# A nanobody against ribosomal protein uL22

The target is bacterial large ribosomal subunit protein uL22: METVSKAIIKYVRISPRKARLVADMVRGMEVFTAVQILRNTNKKGARIVEKAILSAAANARNKESNLDVDNLIISKIFVDVGPTKVWKRFRAGTMGRVFRFRRHHAHLSVFLSKT

The starting nanobody, numbered sequentially along its chain: QVQLVESGGGLVQAGGSLRLSCAASGRIPILVAMGWFRQAQGKEREFVATIEISDDDTYYTNSVKGRFTISRDDATNTVYLQMNSLKPEDTAIYYCAALGPLPDPDPYNPNDYDYWGQGTQVTVSS

Computed backbone of the complex, before any changes:
Amino acid sequence: METVSKAIIKYVRISPRKARLVADMVRGMEVFTAVQILRNTNKKGARIVEKAILSAAANARNKESNLDVDNLIISKIFVDVGPTKVWKRFRAGTMGRVFRFRRHHAHLSVFLSKT
Amino acid sequence: QVQLVESGGGLVQAGGSLRLSCAASGRIPILVAMGWFRQAQGKEREFVATIEISDDDTYYTNSVKGRFTISRDDATNTVYLQMNSLKPEDTAIYYCAALGPLPDPDPYNPNDYDYWGQGTQVTVSS
């Protein structure tokens, strides 16, 4: 398979485990099929993975005008653990809620290939 | 090939309402947005409204905000434009347009849209 394009989405606010579950659903699929499945999946990770795939499809089209991106294959999709952001936003007392104590970030990489 | 078919145009009195529909049929590719443009006699095609498919975010040209509402139905691949408080200046051919994957798309720019319908005439009498 020849890689046409990729997209890397950094600092996605989702746990790497949850992102990997969704990435595993679509690995090896045609872009069209994957997008349809993700649009009918009611999970935060589905929207994130969908956007990454669409970004890679846009990049492929940018490299090769008139390319039918719907038929490309998700040849590689993986999640790296991003650095933990240590920004803790406490608001003492009752003026606001306690913001996240620790931010889990994932880096999602998607590669599209021709068959 | 995807086909976009508009319906719901016609003649209406100023202050009246119309609801335009655009149905996508045929082999429907991945679309990221669908919207409406219009072209009045002797003028360039101008943006009216667009809705993003993944999250339903909407965009409107200033002259129609508060009067027009764009919506869509996932089950039927149909986009609607509810046009209220119509004015003679709204008279135009209204075109449905659809956008495929594109880096940094501009929803206001007709050149970024990949697919177009045949148009439906809307005439608002004074």
């Amino acid at each position: 398979m020849e890689t046409v394009s990729k997209a890397i989405i950094k600092y996605v606010r989702i746990s790497p485990r949850k992102a990997r579950l969704v990435a595993d659903m679509v690995r090896g699929m045609e872009v069209f099929t994957a997008v349809q499945i993700l649009r009918n999946t009611n999970k935060k990770g589905a929207r994130i993975v969908e956007k990454a795939i669409l970004s890679a499809a846009a990049n492929a089209r940018n490299k090769e005008s008139n390319l039918d991106v719907d038929n490309l294959i998700i040849s590689k999709i993986f999640v790296d653990v991003g650095p933990t952001k240590v920004w803790k936003r406490f608001r003492a007392g009752t003026m606001g809620r306690v913001f996240r104590f620790r931010r889990h970030h994932a880096h999602l990489s998607v590669f599209l290939s021709k068959t | 090939q995807v086909q976009l078919v508009e319906s719901g145009g016609g003649l209406v009195q100023a202050g009246g309402s119309l609801r335009l529909s655009c149905a996508a049929s045929g082999r429907i590719p991945i679309l990221v947005a669908m919207g409406w443009f219009r072209q009045a006699q002797g003028k360039e095609r101008e943006f009216v409204a667009t809705i993003e498919i993944s999250d339903d975010d909407t965009y409107y040209t200033n002259s129609v905000k508060g009067r027009f509402t764009i919506s869509r139905d996932d089950a039927t691949n149909t986009v609607y434009l509810q046009m209220n408080s119509l004015k003679p200046e709204d008279t135009a051919i209204y075109y449905c347009a659809a956008l495929g994957p594109l880096p940094d798309p501009d929803p206001y720019n007709p050149n970024d849209y990949d697919y177009w319908g045949q148009g439906t005439q809307v005439t608002v009498s004074s």

The structures and binding effects described here are plausible, but all are computed predictions and none has been measured.

## Contacts across the three CDR loops

What happens when the nanobody takes Ile30Leu, Asp55Gly and Gly100Asn together? Ile30 lies against the target's Val31, Phe32, Val35 and Asp70, with a backbone hydrogen bond to Asp70. Asp55 forms salt bridges with target Arg47 and Lys51, and Gly100 grazes target Arg61. The variant scores far below the baseline, the best design so far. It has no reliably predicted placement, and no single mutation can be blamed.

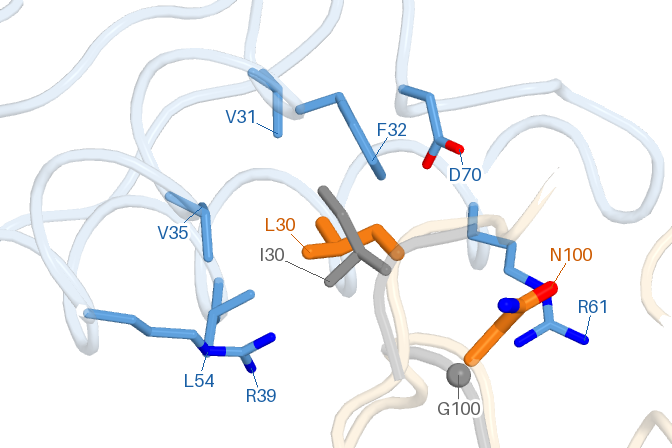
Ile30Leu and Gly100Asn near target Val31, Phe32, Val35, Arg61 and Asp70, with old side chains gray, new ones orange and target residues blue. These views use one predicted model apiece and draw its polar contacts as dashes; a bond that most other predictions lack is treated as absent in the text.

What does Asp114Ala do to CDR3, where the aspartate forms a salt bridge with target Arg61? The modelled interface deteriorates sharply. Alanine makes no lasting contact, which suggests that a polar partner for Arg61 matters here.

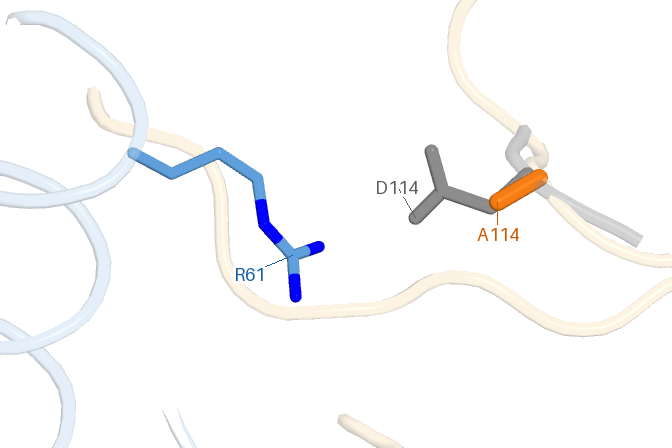
Asp114Ala beside target Arg61.

In CDR1, Val32 rests on the target's Leu54, so how does the slightly larger Val32Ile fare? It scores level with the baseline. Isoleucine meets the same leucine, and its extra carbon apparently adds little.

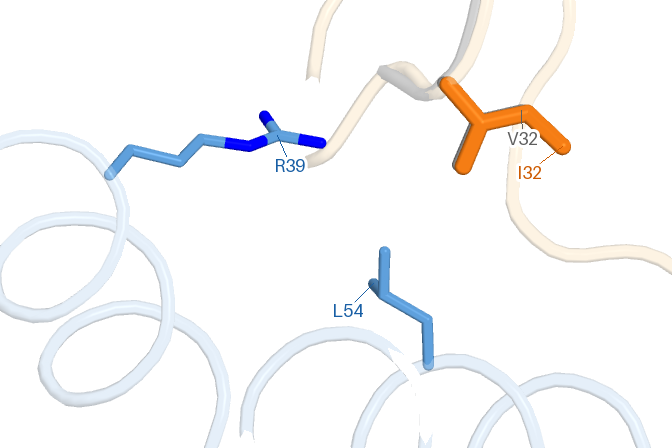
Val32Ile with target Arg39 and Leu54.

And Ile53Trp, at a CDR2 position that only brushes target Arg39? This trial scores below the baseline. Tryptophan lies against Arg39, and the nanobody's Arg27 gains a salt bridge with target Asp68, so the added contacts do not explain the result.

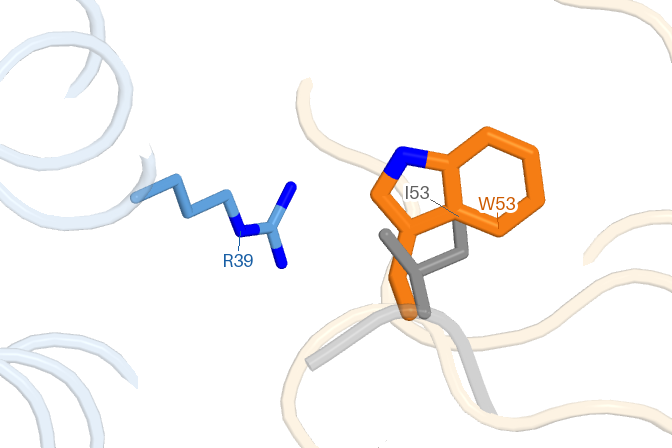
Ile53Trp beside target Arg39.

## CDR3 and CDR1 along the target's helices

Pro103 in CDR3 sits against the target's Ala58 and Asn62. What follows from Pro103Leu? The modelled interface improves greatly, and this variant becomes the baseline. Leucine keeps only the Asn62 contact, so the benefit may come from releasing the backbone constraint of proline.

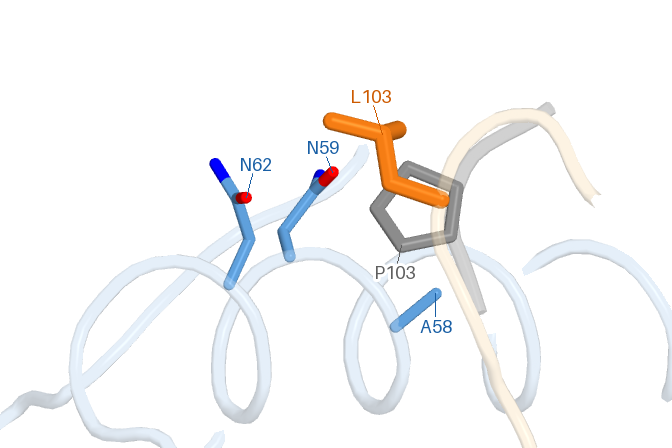
Pro103Leu with target Ala58, Asn59 and Asn62.

How does Pro101Asp compare? This proline nestles against target Ala57 and Ala58, and its backbone hydrogen-bonds to target Arg61. The variant scores far below the baseline and has no dependable predicted position on the target. A carboxylate probably suits the two alanines poorly, and the loop may need the ring for its shape.

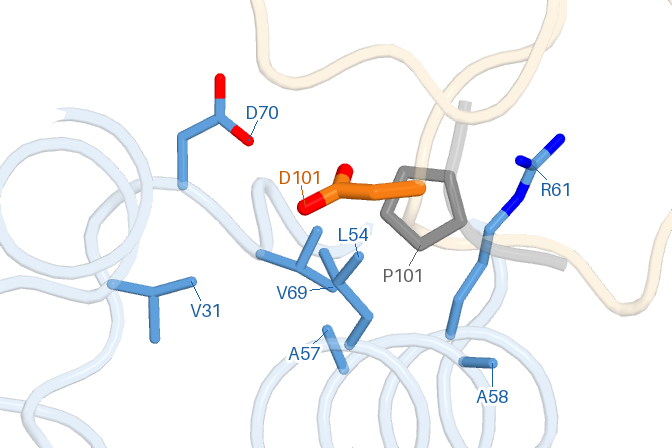
Pro101Asp, laid onto the earlier design's pose, with target Ala57, Ala58 and Arg61.

What about Ile28Lys in CDR1, where isoleucine only skims the target's Phe32? The modelled interface deteriorates badly. Lysine skims Phe32 just as lightly, leaving the contacts uninformative. Perhaps isoleucine supports the conformation of its own loop.

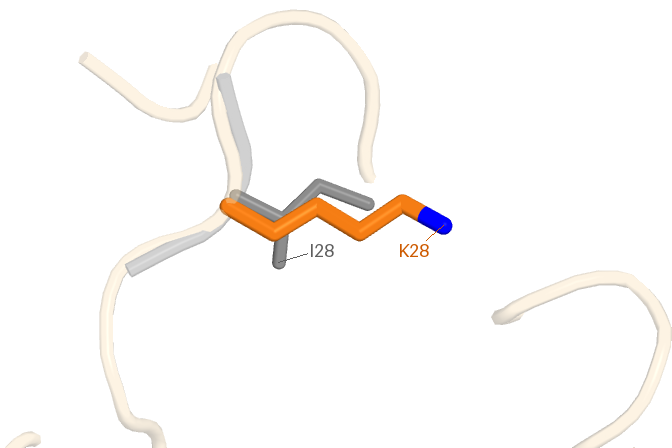
Ile28Lys, with no target residue near enough to be drawn.

Where does the combination of Leu31Phe, Leu103Val and Tyr108Arg lead? Leu31 hydrogen-bonds through its backbone to target Arg39, Leu103 touches target Asn62, and Tyr108 has no persistent partner. The trio scores above the baseline, and all three mutations are carried forward. Phe31 keeps the backbone bond, Val103 reaches both Ala58 and Asn62, and Arg108 still lacks a partner. The nanobody's Ile53 also settles against Arg39. This trial cannot divide the credit among the three.

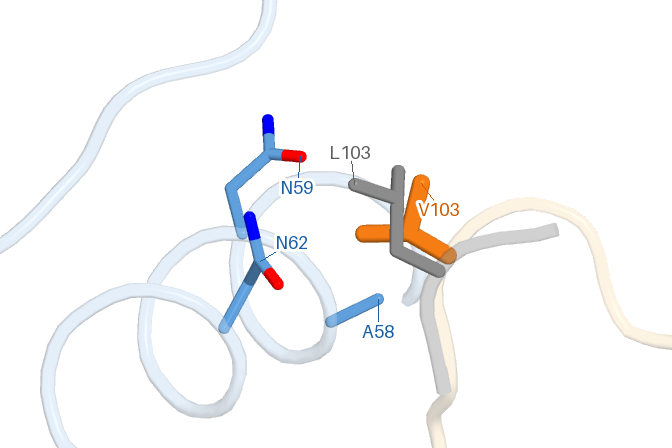
Leu103Val with target Ala58, Asn59 and Asn62.

With Val103 against target Ala58 and Asn62, what does a return to the original residue, Val103Pro, bring? The modelled interface deteriorates. Proline touches the same pair, and the nanobody's Ile30 even adds a contact with target Leu54. Both leucine and valine have now outscored proline here, consistent with a loop that prefers a less constrained backbone.

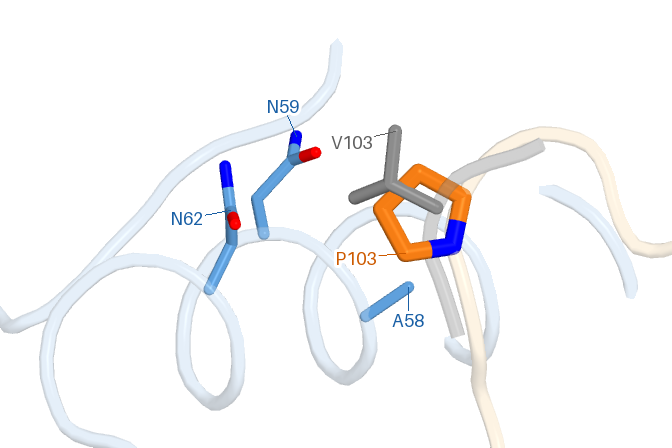
Val103Pro with target Ala58, Asn59 and Asn62.

What comes of Pro29Tyr, Ile30Pro and Ile53Leu together? Pro29 lightly touches target Phe32 and Asp70, Ile30 covers target Val31, Phe32, Val35 and Asp70, and Ile53 leans on target Arg39. The variant scores far below the baseline, and the prediction settles on no trustworthy arrangement. Proline lacks a backbone NH and could disrupt the hydrogen bond from position 30 to Asp70, though any of the three mutations may contribute.

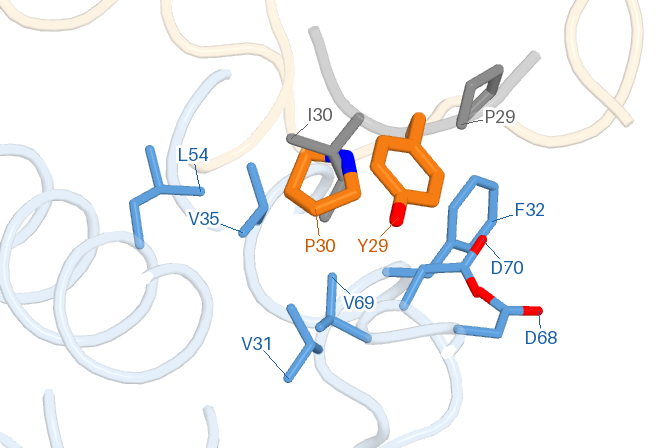
Ile30Pro and Pro29Tyr with target Val31, Phe32, Val35 and Asp70.

## Around the target's charged residues

Gly100 in CDR3 has no side chain and makes only glancing contact with target Arg61. What does Gly100Arg do? The modelled interface improves, giving a new baseline. Arginine forms a salt bridge with target Asp70, which probably outweighs the contact lost between the nanobody's Val32 and target Leu54.

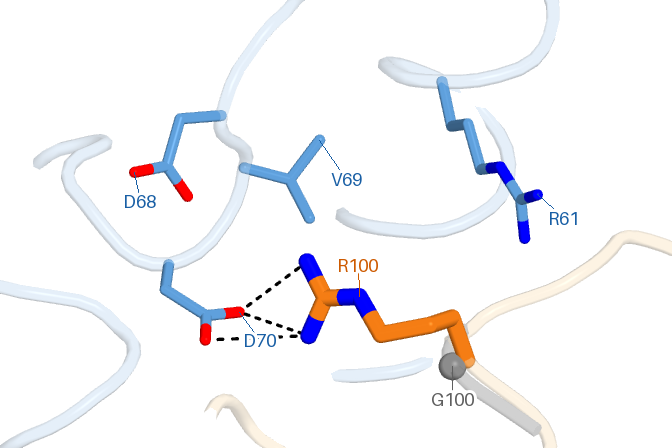
Gly100Arg with target Arg61, Asp68, Val69 and Asp70.

Phe31 engages target Arg39 through its backbone, so how does Phe31Asp turn out? It scores below the baseline. The backbone bond survives, but aspartate forms no salt bridge with Arg39. The nanobody's Val32 regains target Leu54, while its Ile30 loses target Val31. A hydrophobic residue at position 31 may help hold CDR1 in place.

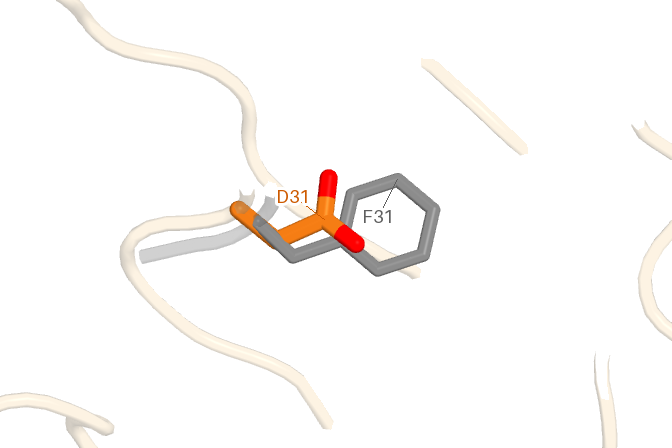
Phe31Asp, with no target residue close enough to be shown.

What if Asp114, paired with target Arg61, is lengthened by Asp114Glu? The modelled interface is essentially unchanged, and the baseline stands. Glutamate keeps the salt bridge, so either length seems acceptable. The nanobody's Arg100 now lies near the like-charged Arg61, with no evident net cost.

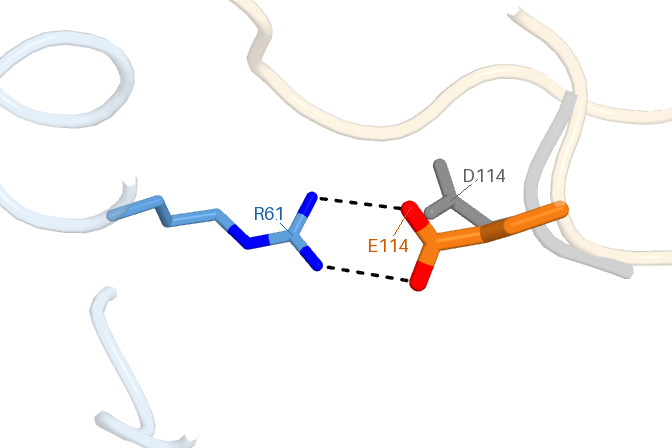
Asp114Glu beside target Arg61.

And if that same aspartate gives up its negative charge through Asp114His? The variant scores about even with the baseline and is not kept. Histidine hydrogen-bonds to target Arg61 and lies against it. The nanobody's Val32 recovers target Leu54, and its Arg100 again approaches Arg61. Taken with alanine and glutamate, this suggests that position 114 needs a polar contact with Arg61, though not necessarily a charged one.

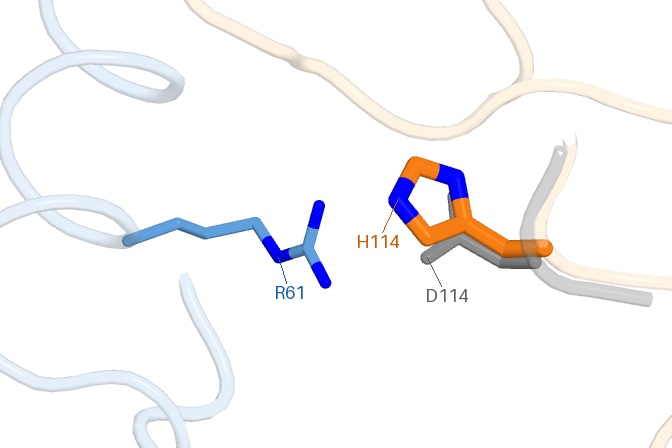
Asp114His beside target Arg61.

## CDR2 and the middle of CDR3

In the current baseline, Asp55 of CDR2 no longer holds its initial salt bridges or any other stable target contact. What does Asp55Trp make of this position? The modelled interface neither improves nor deteriorates appreciably. The ring lies against target Arg47, a contact that seems to be worth little.

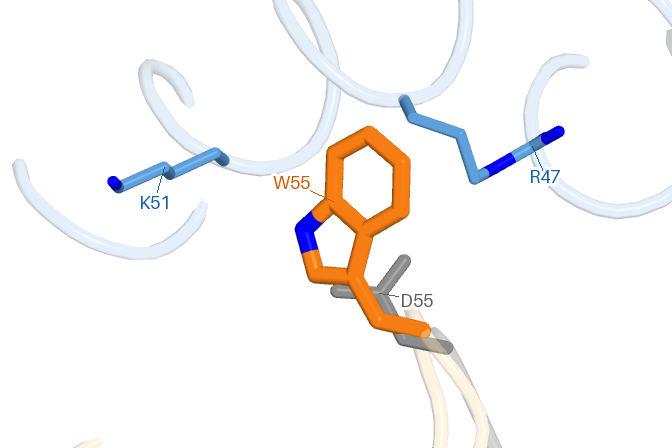
Asp55Trp with target Arg47 and Lys51.

Its neighbour Ser54 hydrogen-bonds to the target's Glu50, so what is the effect of Ser54Ile? It scores much like the baseline, which stays in place. Isoleucine touches target Arg47, Glu50, Lys51 and Leu54, and the nanobody's Ile30 also reaches that leucine. The broader packing may simply offset the lost hydrogen bond.

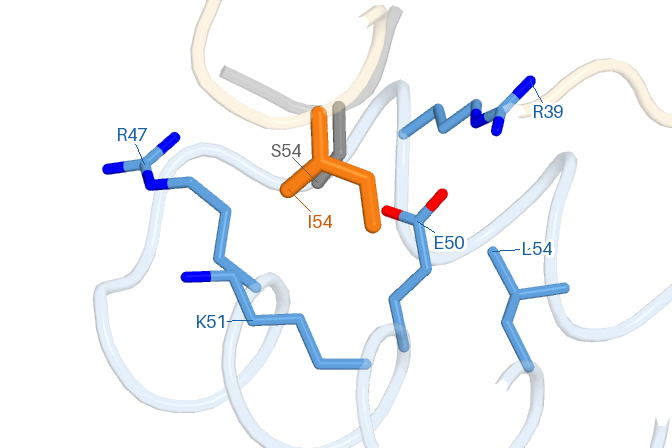
Ser54Ile with target Arg47, Glu50, Lys51 and Leu54.

How does Pro101Trp fare, replacing the proline that fits against target Ala57 and Ala58 and bonds through its backbone to target Arg61? The modelled interface deteriorates severely, with no credible placement for the nanobody. A large aromatic residue and a small acidic one have both done badly here, so proline's compact shape or rigidity probably matters.

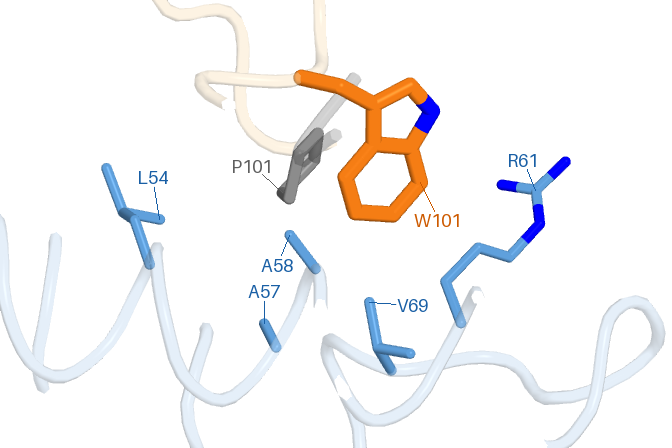
Pro101Trp with target Leu54, Ala57, Ala58 and Arg61.

Next door, Leu102 is at the margin of target Ala58 and Arg61. What does Leu102Ile change? It scores on a par with the baseline and is not adopted. Isoleucine touches both residues just as faintly, so the branching of this side chain seems unimportant.

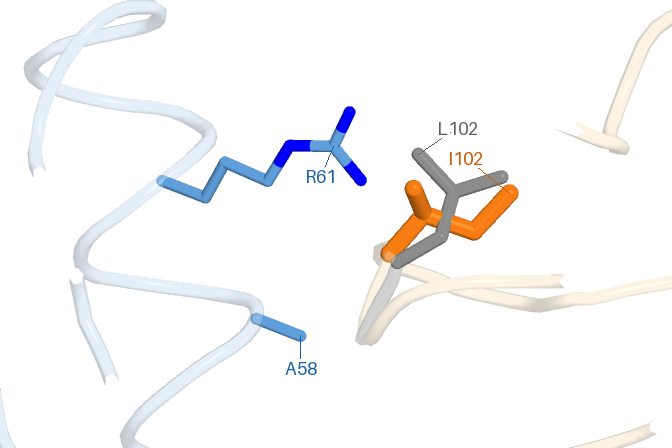
Leu102Ile with target Ala58 and Arg61.

## The complex as a whole

The best design is the baseline established by Gly100Arg, which also carries Leu31Phe, Pro103Val and Tyr108Arg. It scores far above the starting nanobody, and its interface is predicted with confidence.

Its sequence is: QVQLVESGGGLVQAGGSLRLSCAASGRIPIFVAMGWFRQAQGKEREFVATIEISDDDTYYTNSVKGRFTISRDDATNTVYLQMNSLKPEDTAIYYCAALRPLVDPDPRNPNDYDYWGQGTQVTVSS

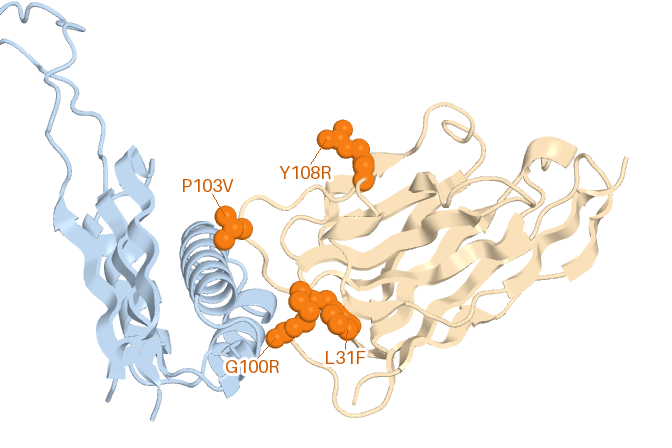
The whole final complex, with the target pale blue, the nanobody pale orange and side chains that differ from the start as orange spheres.

What, then, does uL22 want from a binder? In CDR3, the predictions favor a compact proline at 101 against target Ala57 and Ala58, and a nonpolar residue such as valine or leucine at 103 beside target Asn62. They also favor arginine at 100 to pair with target Asp70, and aspartate, glutamate or histidine at 114 to engage target Arg61.

In CDR1, the preferred design keeps Ile30 on the target's hydrophobic Val31, Phe32 and Val35, although that position is never varied alone. Phe31 scores above aspartate, and Ile28 far above lysine. In CDR2, Ile53 meets target Arg39 and Ser54 meets target Glu50, while extra packing at 54 or 55 brings no clear predicted gain.

The predictions argue against replacing the nanobody's Pro101, restoring proline at 103, cutting 114 back to alanine, placing tryptophan at 53, or putting lysine at 28 or aspartate at 31. Throughout, a new contact alone is a poor guide to whether the modelled interface improves.